Designing a minibinder against the Smg homolog

The binder covers a stretch of loop and the neighbouring helices on the Protein Smg homolog from Gammaproteobacteria. This surface mixes exposed backbone, hydrophobic side chains and charged groups.

Target sequence: MKENVLDILMYLFEHCLDSDNGAMPDEKALRDHLDSAGFHNQEVDKAFNWLEDLSNARESGFSRPVSGRSIRVYGSQEVAKMDAECRGFIMFLEQAGVLDPEARELVIDRAMALETEEIDLPQLKWVILMVLFNQPGHEAAYAWMEDLIFDEISDHLH

Starting binder, 79 residues: PNYEEILIKEKEGYLRVKLDDYYVELFFTEIFNRYQLDIEDEDGNVYTKLLPPNLDYDEAIDEMYEVFEDFVEYIEEQQ

Structure prediction before any mutation:
């Protein structure tokens, strides 16, 4: 039903990363905060493993240049996870220059790593935001995605 | 073109056809205000493309065939 990893990530963004002049809390502080909020240790472990795998994938890097003839065919398992609207949004962001091919593949990889059977468009937007977060060379793309997502969140909160 | 074509379904702003071994689906997306094209092979893999904005339905169909021919050419070059 609910996506516990994404729920934890969204909670962290809303309560731990929204402090403009605050330092980012270390992992122990984040875990204590999540425990106080009622998240189970097993799901917290999964969320931090997901973040660690993201960090490791970034460090491995995709250094190969991509030709103008590159094409992305979504595999059947990816199609089961991401419906036509989600796939269209990824293509839209690539056409707009928000995602380069390396970032696109990381977004798909991180979406596939979530345990839920399907993701919806709001959930995909959060995965994209996480992939772009604090990455050299992606600052403008992150700012654009952050504005898009937080405008939607602000409307719901007000 | 030498590919076999079978119309499966057509309605306002929507087309599904079989071209050779591929299922090709064209539909209007309200979120992006443009047509989206999905090309599915026999194994369920899908190539997805958003078509240029401001195409009407007939123009989107023309673009669909052009994109399909480019896709097939790309796939054949990978073999």
């Amino acid at each position: 039903m609910k996506e516990n990893v994404l729920d934890i990530l969204m909670y962290l963004f809303e309560h731990c990363l929204d402090s403009d002049n605050g330092a980012m809390p270390d992992e122990k502080a984040l875990r204590d905060h999540l425990d106080s909020a009622g998240f189970h240790n097993q799901e917290v472990d999964k969320a931090f493993n997901w973040l660690e795998d993201l960090s490791n994938a970034r460090e491995s890097g995709f250094s190969r240049p991509v030709s103008g003839r590159s094409i992305r065919v979504y595999g059947s398992q990816e199609v089961a996870k991401m419906d036509a609207e989600c796939r269209g949004f990824i293509m839209f962001l690539e056409q707009a220059g928000v995602l380069d091919p390396e970032a696109r593949e990381l977004v798909i990889d991180r979406a596939m790593a979530l345990e839920t059977e399907e993701i919806d468009l709001p959930q995909l937007k959060w995965v994209i935001l996480m992939v772009l977060f604090n990455q050299p060379g992606h600052e403008a793309a992150y700012a654009w995605m952050e504005d898009l997502i937080f405008d939607e969140i602000s409307d719901h909160l007000h | 073109p030498n590919y076999e074509e079978i119309l499966i379904k057509e309605k306002e702003g929507y087309l599904r056809v079989k071209l050779d071994d591929y299922y090709v689906e064209l539909f209007f997306t309200e979120i992006f205000n443009r047509y989206q094209l999905d090309i599915e092979d026999e194994d369920g893999n899908v190539y997805t493309k958003l078509l240029p904005p401001n195409l009407d339905y007939d123009e989107a169909i023309d673009e669909m065939y052009e994109v399909f021919e480019d896709f097939v050419e790309y796939i054949e070059e990978q073999q």

All structures here are computed, and every gain or loss in binding is a prediction that no experiment has checked. Each step makes one or more replacements in the working design, the best binder so far, and they carry forward only where stated.

Step 1. Q: What does Q36R+V46T do? A: It is predicted to diminish binding sharply. On binder strands 4 and 5, Gln36 hydrogen-bonds to the backbone of target Ala84, while Val46 pairs backbones with target Tyr74 and packs against target Val79. The variant cannot be placed reliably, and either replacement could be responsible.

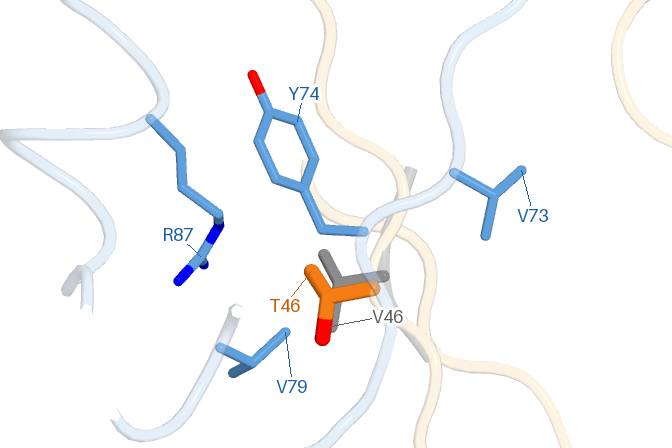
V46T overlaid on the earlier pose, with the old side chain gray, the new one orange, and target residues including Tyr74 and Val79 blue. Here and below, any dashes link polar atoms that lie close in one sampled model; some don't hold up in repeat predictions, and the text doesn't count them.

Step 2. Q: How does T48W, on strand 5, fare? A: It is far inferior by the score. Binder Thr48 lies against target Tyr74 and Arg87, hydrogen-bonding to the latter. Tryptophan yields no dependable complex, probably because its double ring needs too much room.

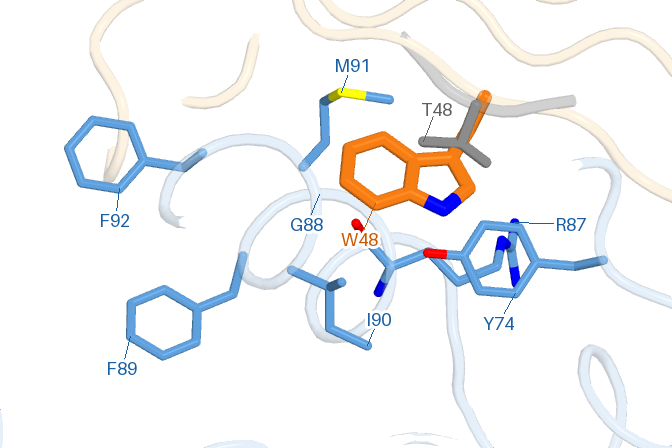
T48W overlaid on the earlier pose, with target Tyr74, Arg87 and Met91.

Step 3. Q: What follows from N45I+T48Q, both on strand 5? A: The pair is predicted to diminish binding greatly. Binder Asn45 rests on target Gly75 and hydrogen-bonds to the backbone of target Ser76. Isoleucine lacks that polar side chain, and glutamine may fit poorly at 48; either could explain why the binder's placement becomes uncertain.

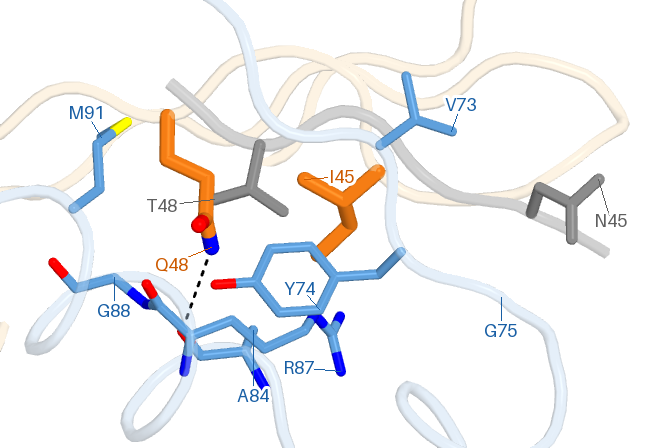
N45I+T48Q with target Tyr74, Gly75 and Arg87.

Step 4. Q: What about N45A+Y74F? A: This variant is inferior by the score. Binder Ala45 only grazes the target and loses the bond to target Ser76, whereas Phe74, on binder helix 1, preserves the packing against target Ile71. The missing bond is the likelier cause, though it is not isolated.

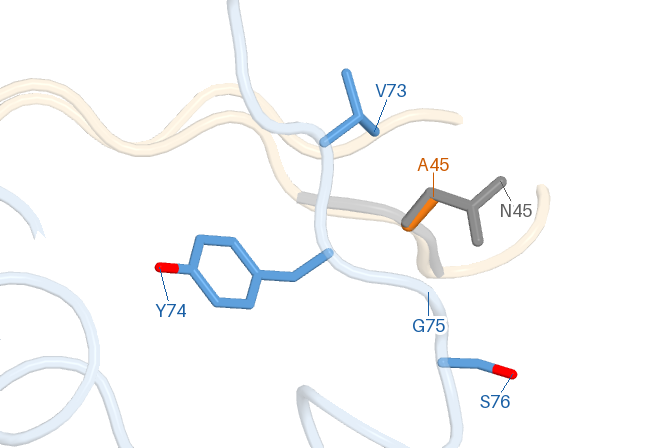
N45A with target Gly75 and Ser76.

Step 5. Q: How does Y47K, on strand 5, compare? A: By the score, it is far inferior. Binder Tyr47 packs against target Ile71, and with lysine no convincing arrangement emerges. A flexible, charged chain presumably covers this hydrophobic spot less well than a ring.

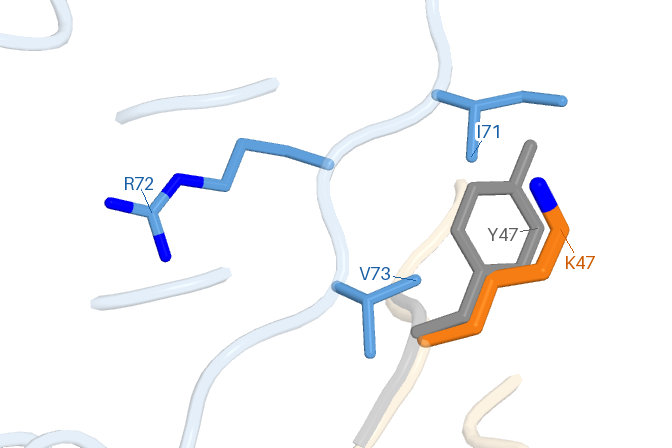
Y47K with target Ile71, Arg72 and Val73.

Step 6. Q: What happens with G44T+N45A, on strand 5? A: It is predicted to diminish binding severely. Binder Gly44 skims target Ser76 and Val79, next to the hydrogen-bonding Asn45. The variant has no trustworthy placement, so threonine may compound the loss of asparagine.

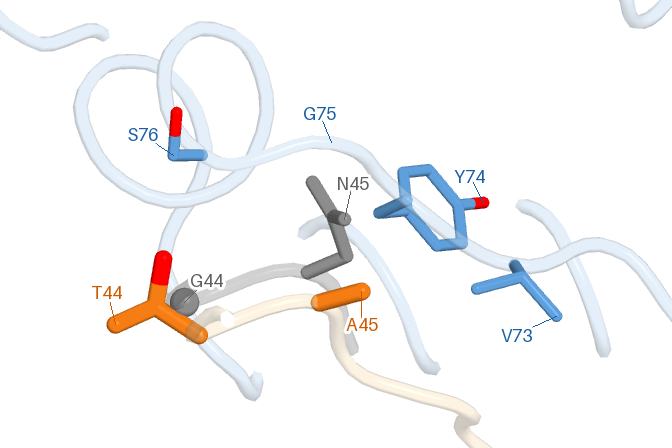
G44T+N45A with target Gly75 and Ser76.

Step 7. Q: What is the effect of R34M+K49P? A: The result is far inferior by the score. Binder Arg34, on strand 4, brushes target Phe92 and Gln95, while binder Lys49, on strand 5, has no steady partner. Such light contacts hardly explain the lack of a reliable complex, but proline may distort the strand.

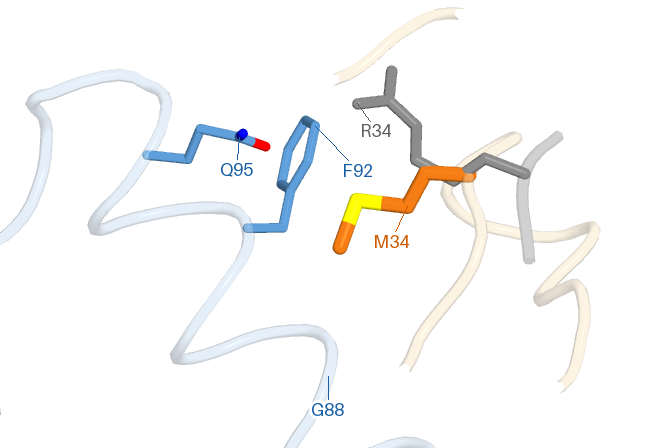
R34M with target Gly88, Phe92 and Gln95.

Step 8. Q: Where does I31H+D38Q lead? A: It is predicted to diminish binding greatly. Binder Ile31, in a loop, scarcely reaches target Glu85 and Leu121, but binder Asp38, on strand 4, forms a salt bridge with target Arg87. The new contacts are uncertain; removing that charge is a plausible cause.

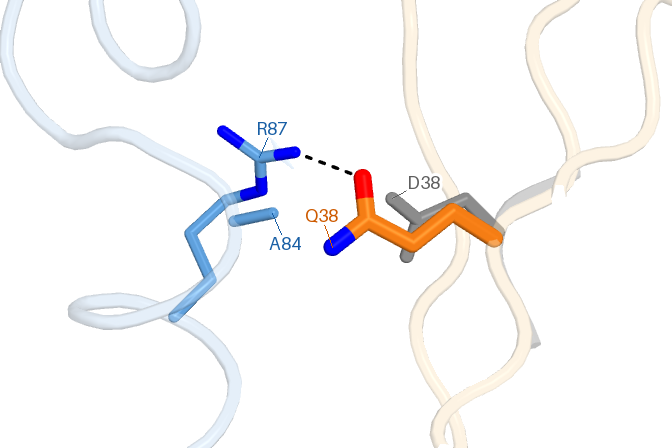
D38Q with target Ala84 and Arg87.

Step 9. Q: How does L50H, on strand 5, perform? A: The score marks it as far inferior. Binder Leu50 packs against target Met91 and Phe92, and its backbone hydrogen-bonds to target Gln95. Histidine gives no credible fit, perhaps being too polar for this greasy patch.

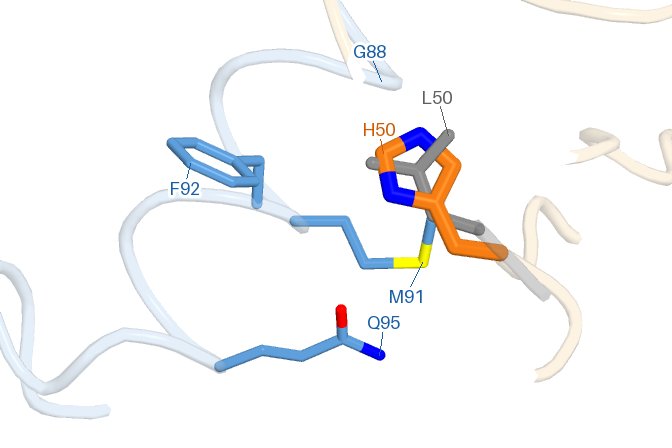
L50H with target Met91, Phe92 and Gln95.

Step 10. Q: What does F71G+E77R, on helix 1, do? A: It is predicted to diminish binding. Glycine removes binder Phe71's packing against target Ile71, and neither residue at binder position 77 makes steady contact. Binder Thr48 gains a backbone bond with target Arg72 and binder Leu50 gains packing against target Gln95, apparently too little to compensate.

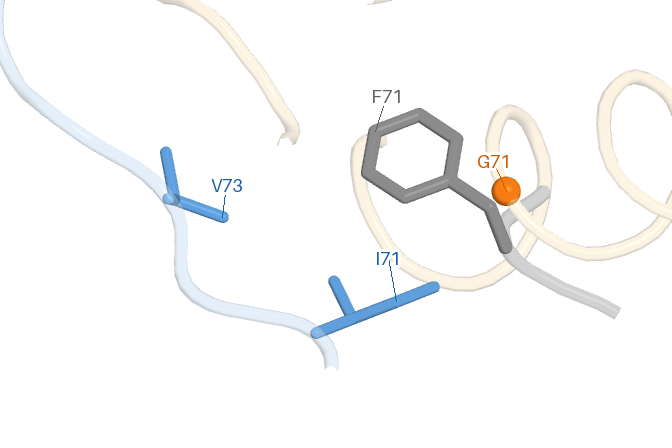
F71G with target Ile71 and Val73.

Step 11. Q: What follows from F27W+D70E? A: It is predicted to boost binding, and both replacements enter the working design. On binder strand 3, Phe27 hardly reaches target Ala84, whereas the larger Trp27 packs against it. Position 70, on binder helix 1, has no steady contact before or after, so tryptophan is the likelier contributor, though untested alone.

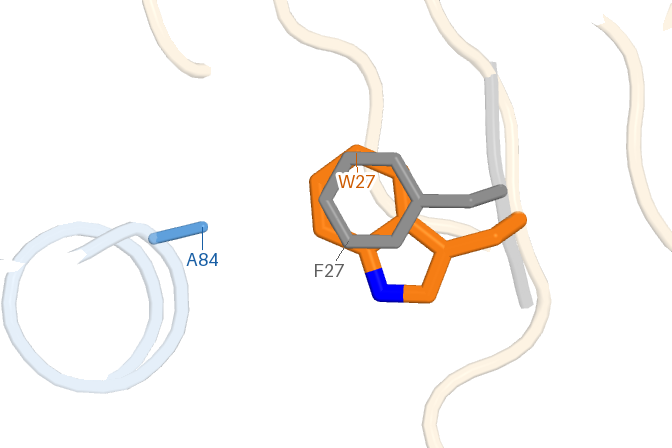
F27W with target Ala84.

Step 12. Q: How does K49D fare? A: It is superior by the score and is kept. Binder Lys49 only brushes target Met91, but Asp49 hydrogen-bonds to target Gln95. A carboxylate is a good acceptor for glutamine's amide, which seems to outweigh binder Arg34's lost packing against target Phe92.

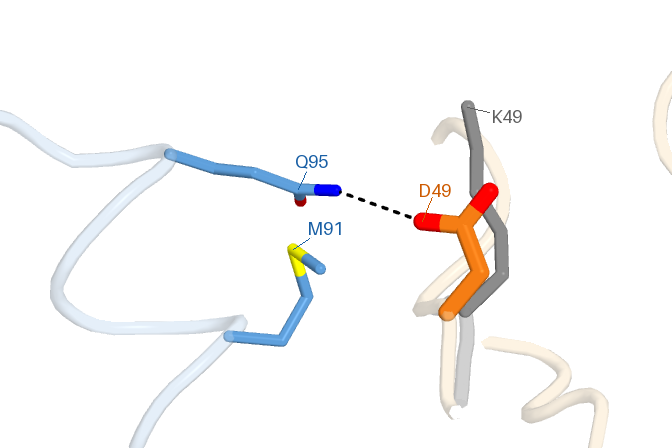
K49D with target Met91 and Gln95.

Step 13. Q: What about I31Q+F71W? A: The pair is inferior by the score. Binder position 31 stays in glancing contact around target Glu85. Binder Phe71 now only skims target Ile71 and Val73, while Trp71 packs against that isoleucine. These contacts do not explain the decline.

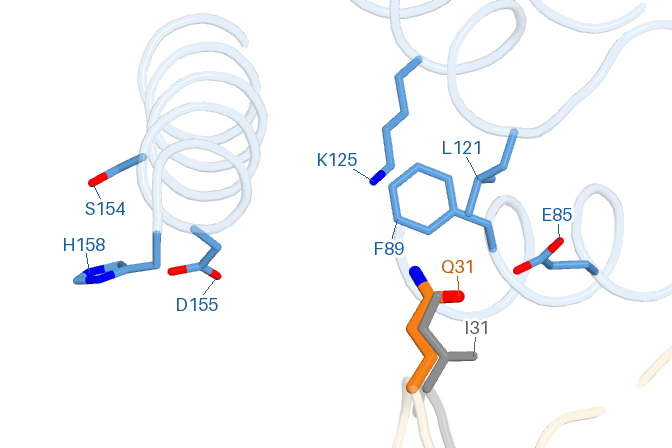
I31Q with target Glu85, Phe89 and Leu121.

Step 14. Q: What happens with F71W+I75R, on helix 1? A: It is predicted to diminish binding. Binder Trp71 settles against target Val73, but Arg75 loses the light touch that binder Ile75 has there. Binder Asp49's bond to target Gln95 also disappears, which may contribute.

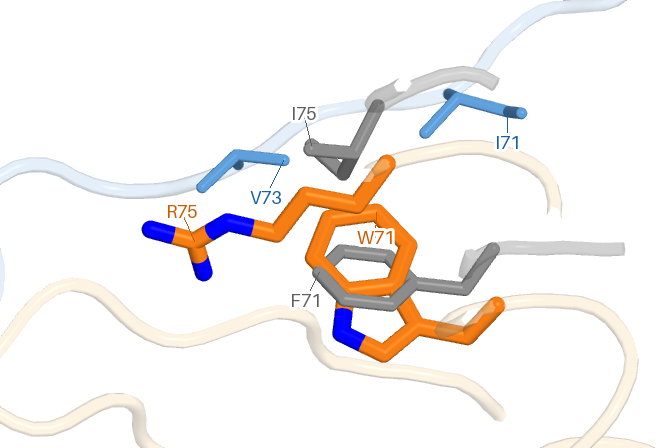
F71W+I75R with target Ile71 and Val73.

Step 15. Q: How does G44D compare? A: It is about level by the score and is not adopted. Like glycine, binder Asp44 merely grazes target Ser76 and Val79, adding a faint touch on target Gly75. The position appears to have room for aspartate but no partner for it.

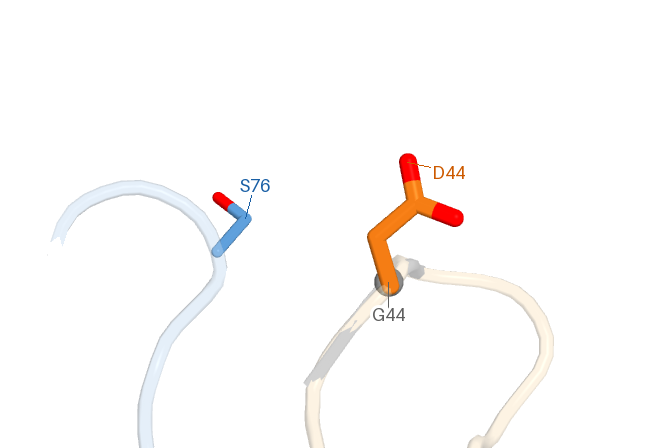
G44D with target Ser76.

Step 16. Q: What is the effect of D49G? A: It is predicted to diminish binding sharply. The binder side chain that bonds to target Gln95 is gone, and no reliable complex emerges. Since the earlier lysine manages without that bond, glycine's flexibility may also loosen the strand.

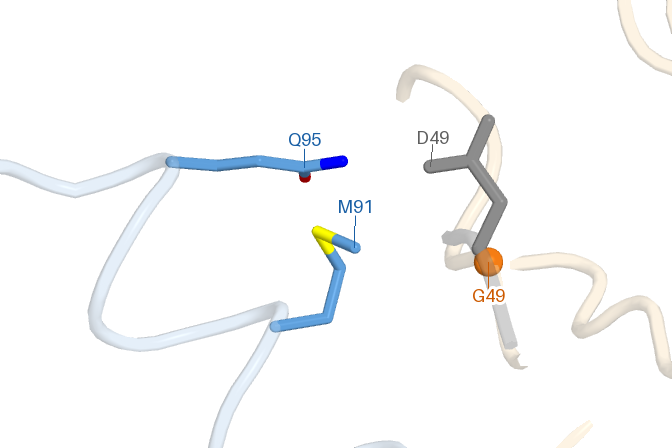
D49G with target Met91 and Gln95.

Step 17. Q: How does Q36W+Y47W perform? A: By the score, it is far inferior. Binder Gln36 bonds to the backbone of target Ala84, and binder Tyr47 covers target Ile71. With both replaced, the binder's position is unresolved; either bulky ring might crowd the interface.

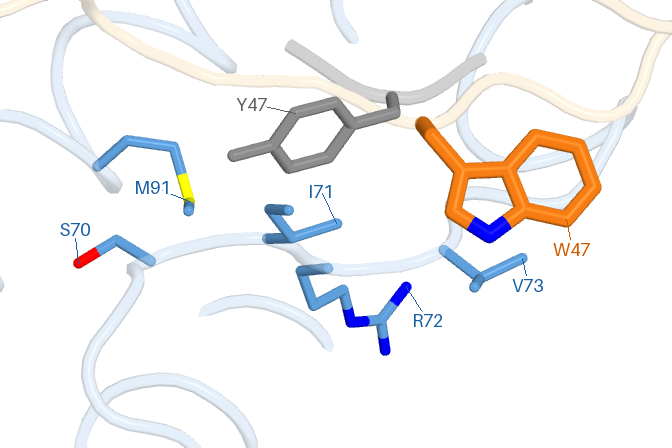
Y47W with target Ile71, Arg72 and Val73.

Step 18. Q: What does Y74S+I75Y, on helix 1, do? A: It is predicted to boost binding and joins the working design. Binder Tyr74 packs against target Arg69 and Ile71, and Ser74 retains only the latter. Binder Tyr75 covers target Ile71 and Val73, where isoleucine just brushes the valine, and binder Phe71 regains its packing against target Ile71. Shifting the ring along the helix may improve the fit, but neither replacement is isolated.

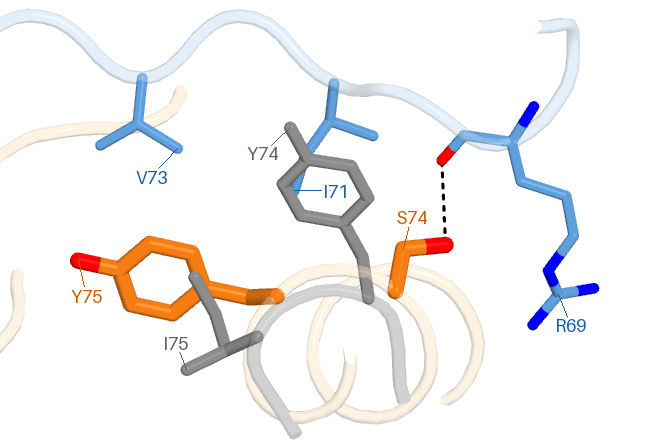
Y74S+I75Y with target Arg69, Ile71 and Val73.

Step 19. Q: What follows from I31L+T48I? A: Predicted binding is essentially unchanged, and the working design stays. Binder Leu31 turns a light touch on target Glu85 into packing. Binder Ile48 gives up threonine's hydrogen bond to target Arg87 but packs against target Tyr74, Arg87, Gly88 and Met91, possibly an even trade.

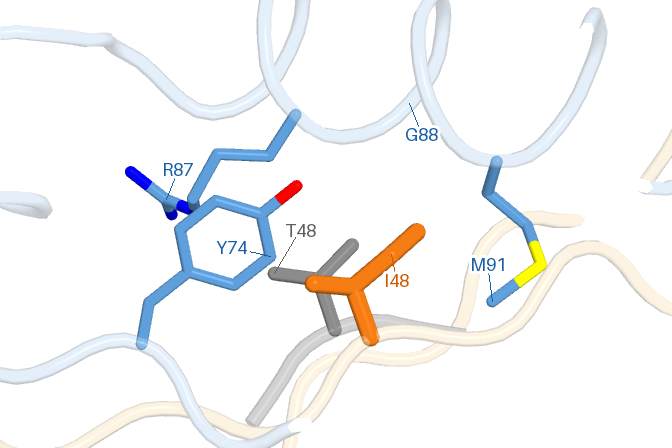
T48I with target Tyr74, Arg87, Gly88 and Met91.

The best design overall is that of step 18. It carries F27W+K49D+D70E+Y74S+I75Y and is far superior to the start by the score.

Final sequence: PNYEEILIKEKEGYLRVKLDDYYVELWFTEIFNRYQLDIEDEDGNVYTDLLPPNLDYDEAIDEMYEVFEEFVESYEEQQ

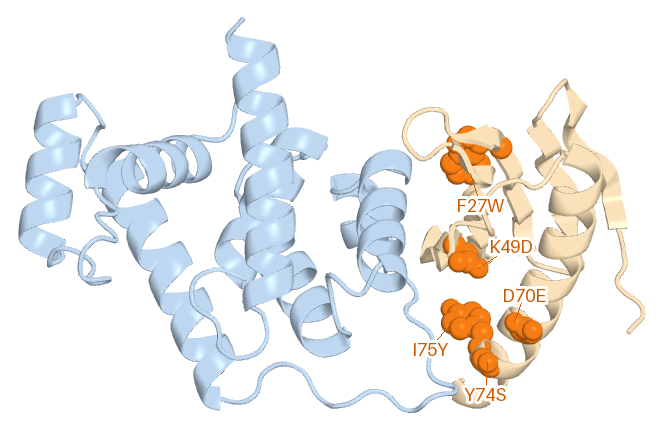
The final complex, with the target pale blue, the binder pale orange, and side chains that differ from the start as orange spheres.

What does this target want from a binder? The predictions favor a strand that pairs with the backbone of target Tyr74 through binder Val46, with polar side chains arranged around it. Binder Asn45 and Gln36 bond to the target backbone at Ser76 and Ala84, binder Asp38 meets the charge of target Arg87, and binder Asp49 and Arg34 bond to target Gln95. Binder position 48 appears to suit a compact, branched residue, threonine or isoleucine.

They also favor hydrophobic cover in two areas. On the target's helical face, binder Trp27 meets target Ala84, binder Phe32 lies over target Gly88, Phe89 and Phe92, and binder Leu50 covers target Met91 and Phe92. On the target's loop, binder Tyr47, Phe71 and Tyr75 gather around target Ile71 alongside the small binder Ser74. The final model adds salt bridges from binder Glu73 and Glu77 to target Arg69 and a bond from binder Gln78 to the backbone of target Ile71, though no step isolates their worth.

In the binder, the predictions argue most directly against lysine at 47, tryptophan at 48, glycine at 49 and histidine at 50. With less certainty, because the replacements come in pairs, they disfavor proline at 49, glycine or tryptophan at 71, and giving up Gln36, Asp38 or Asn45.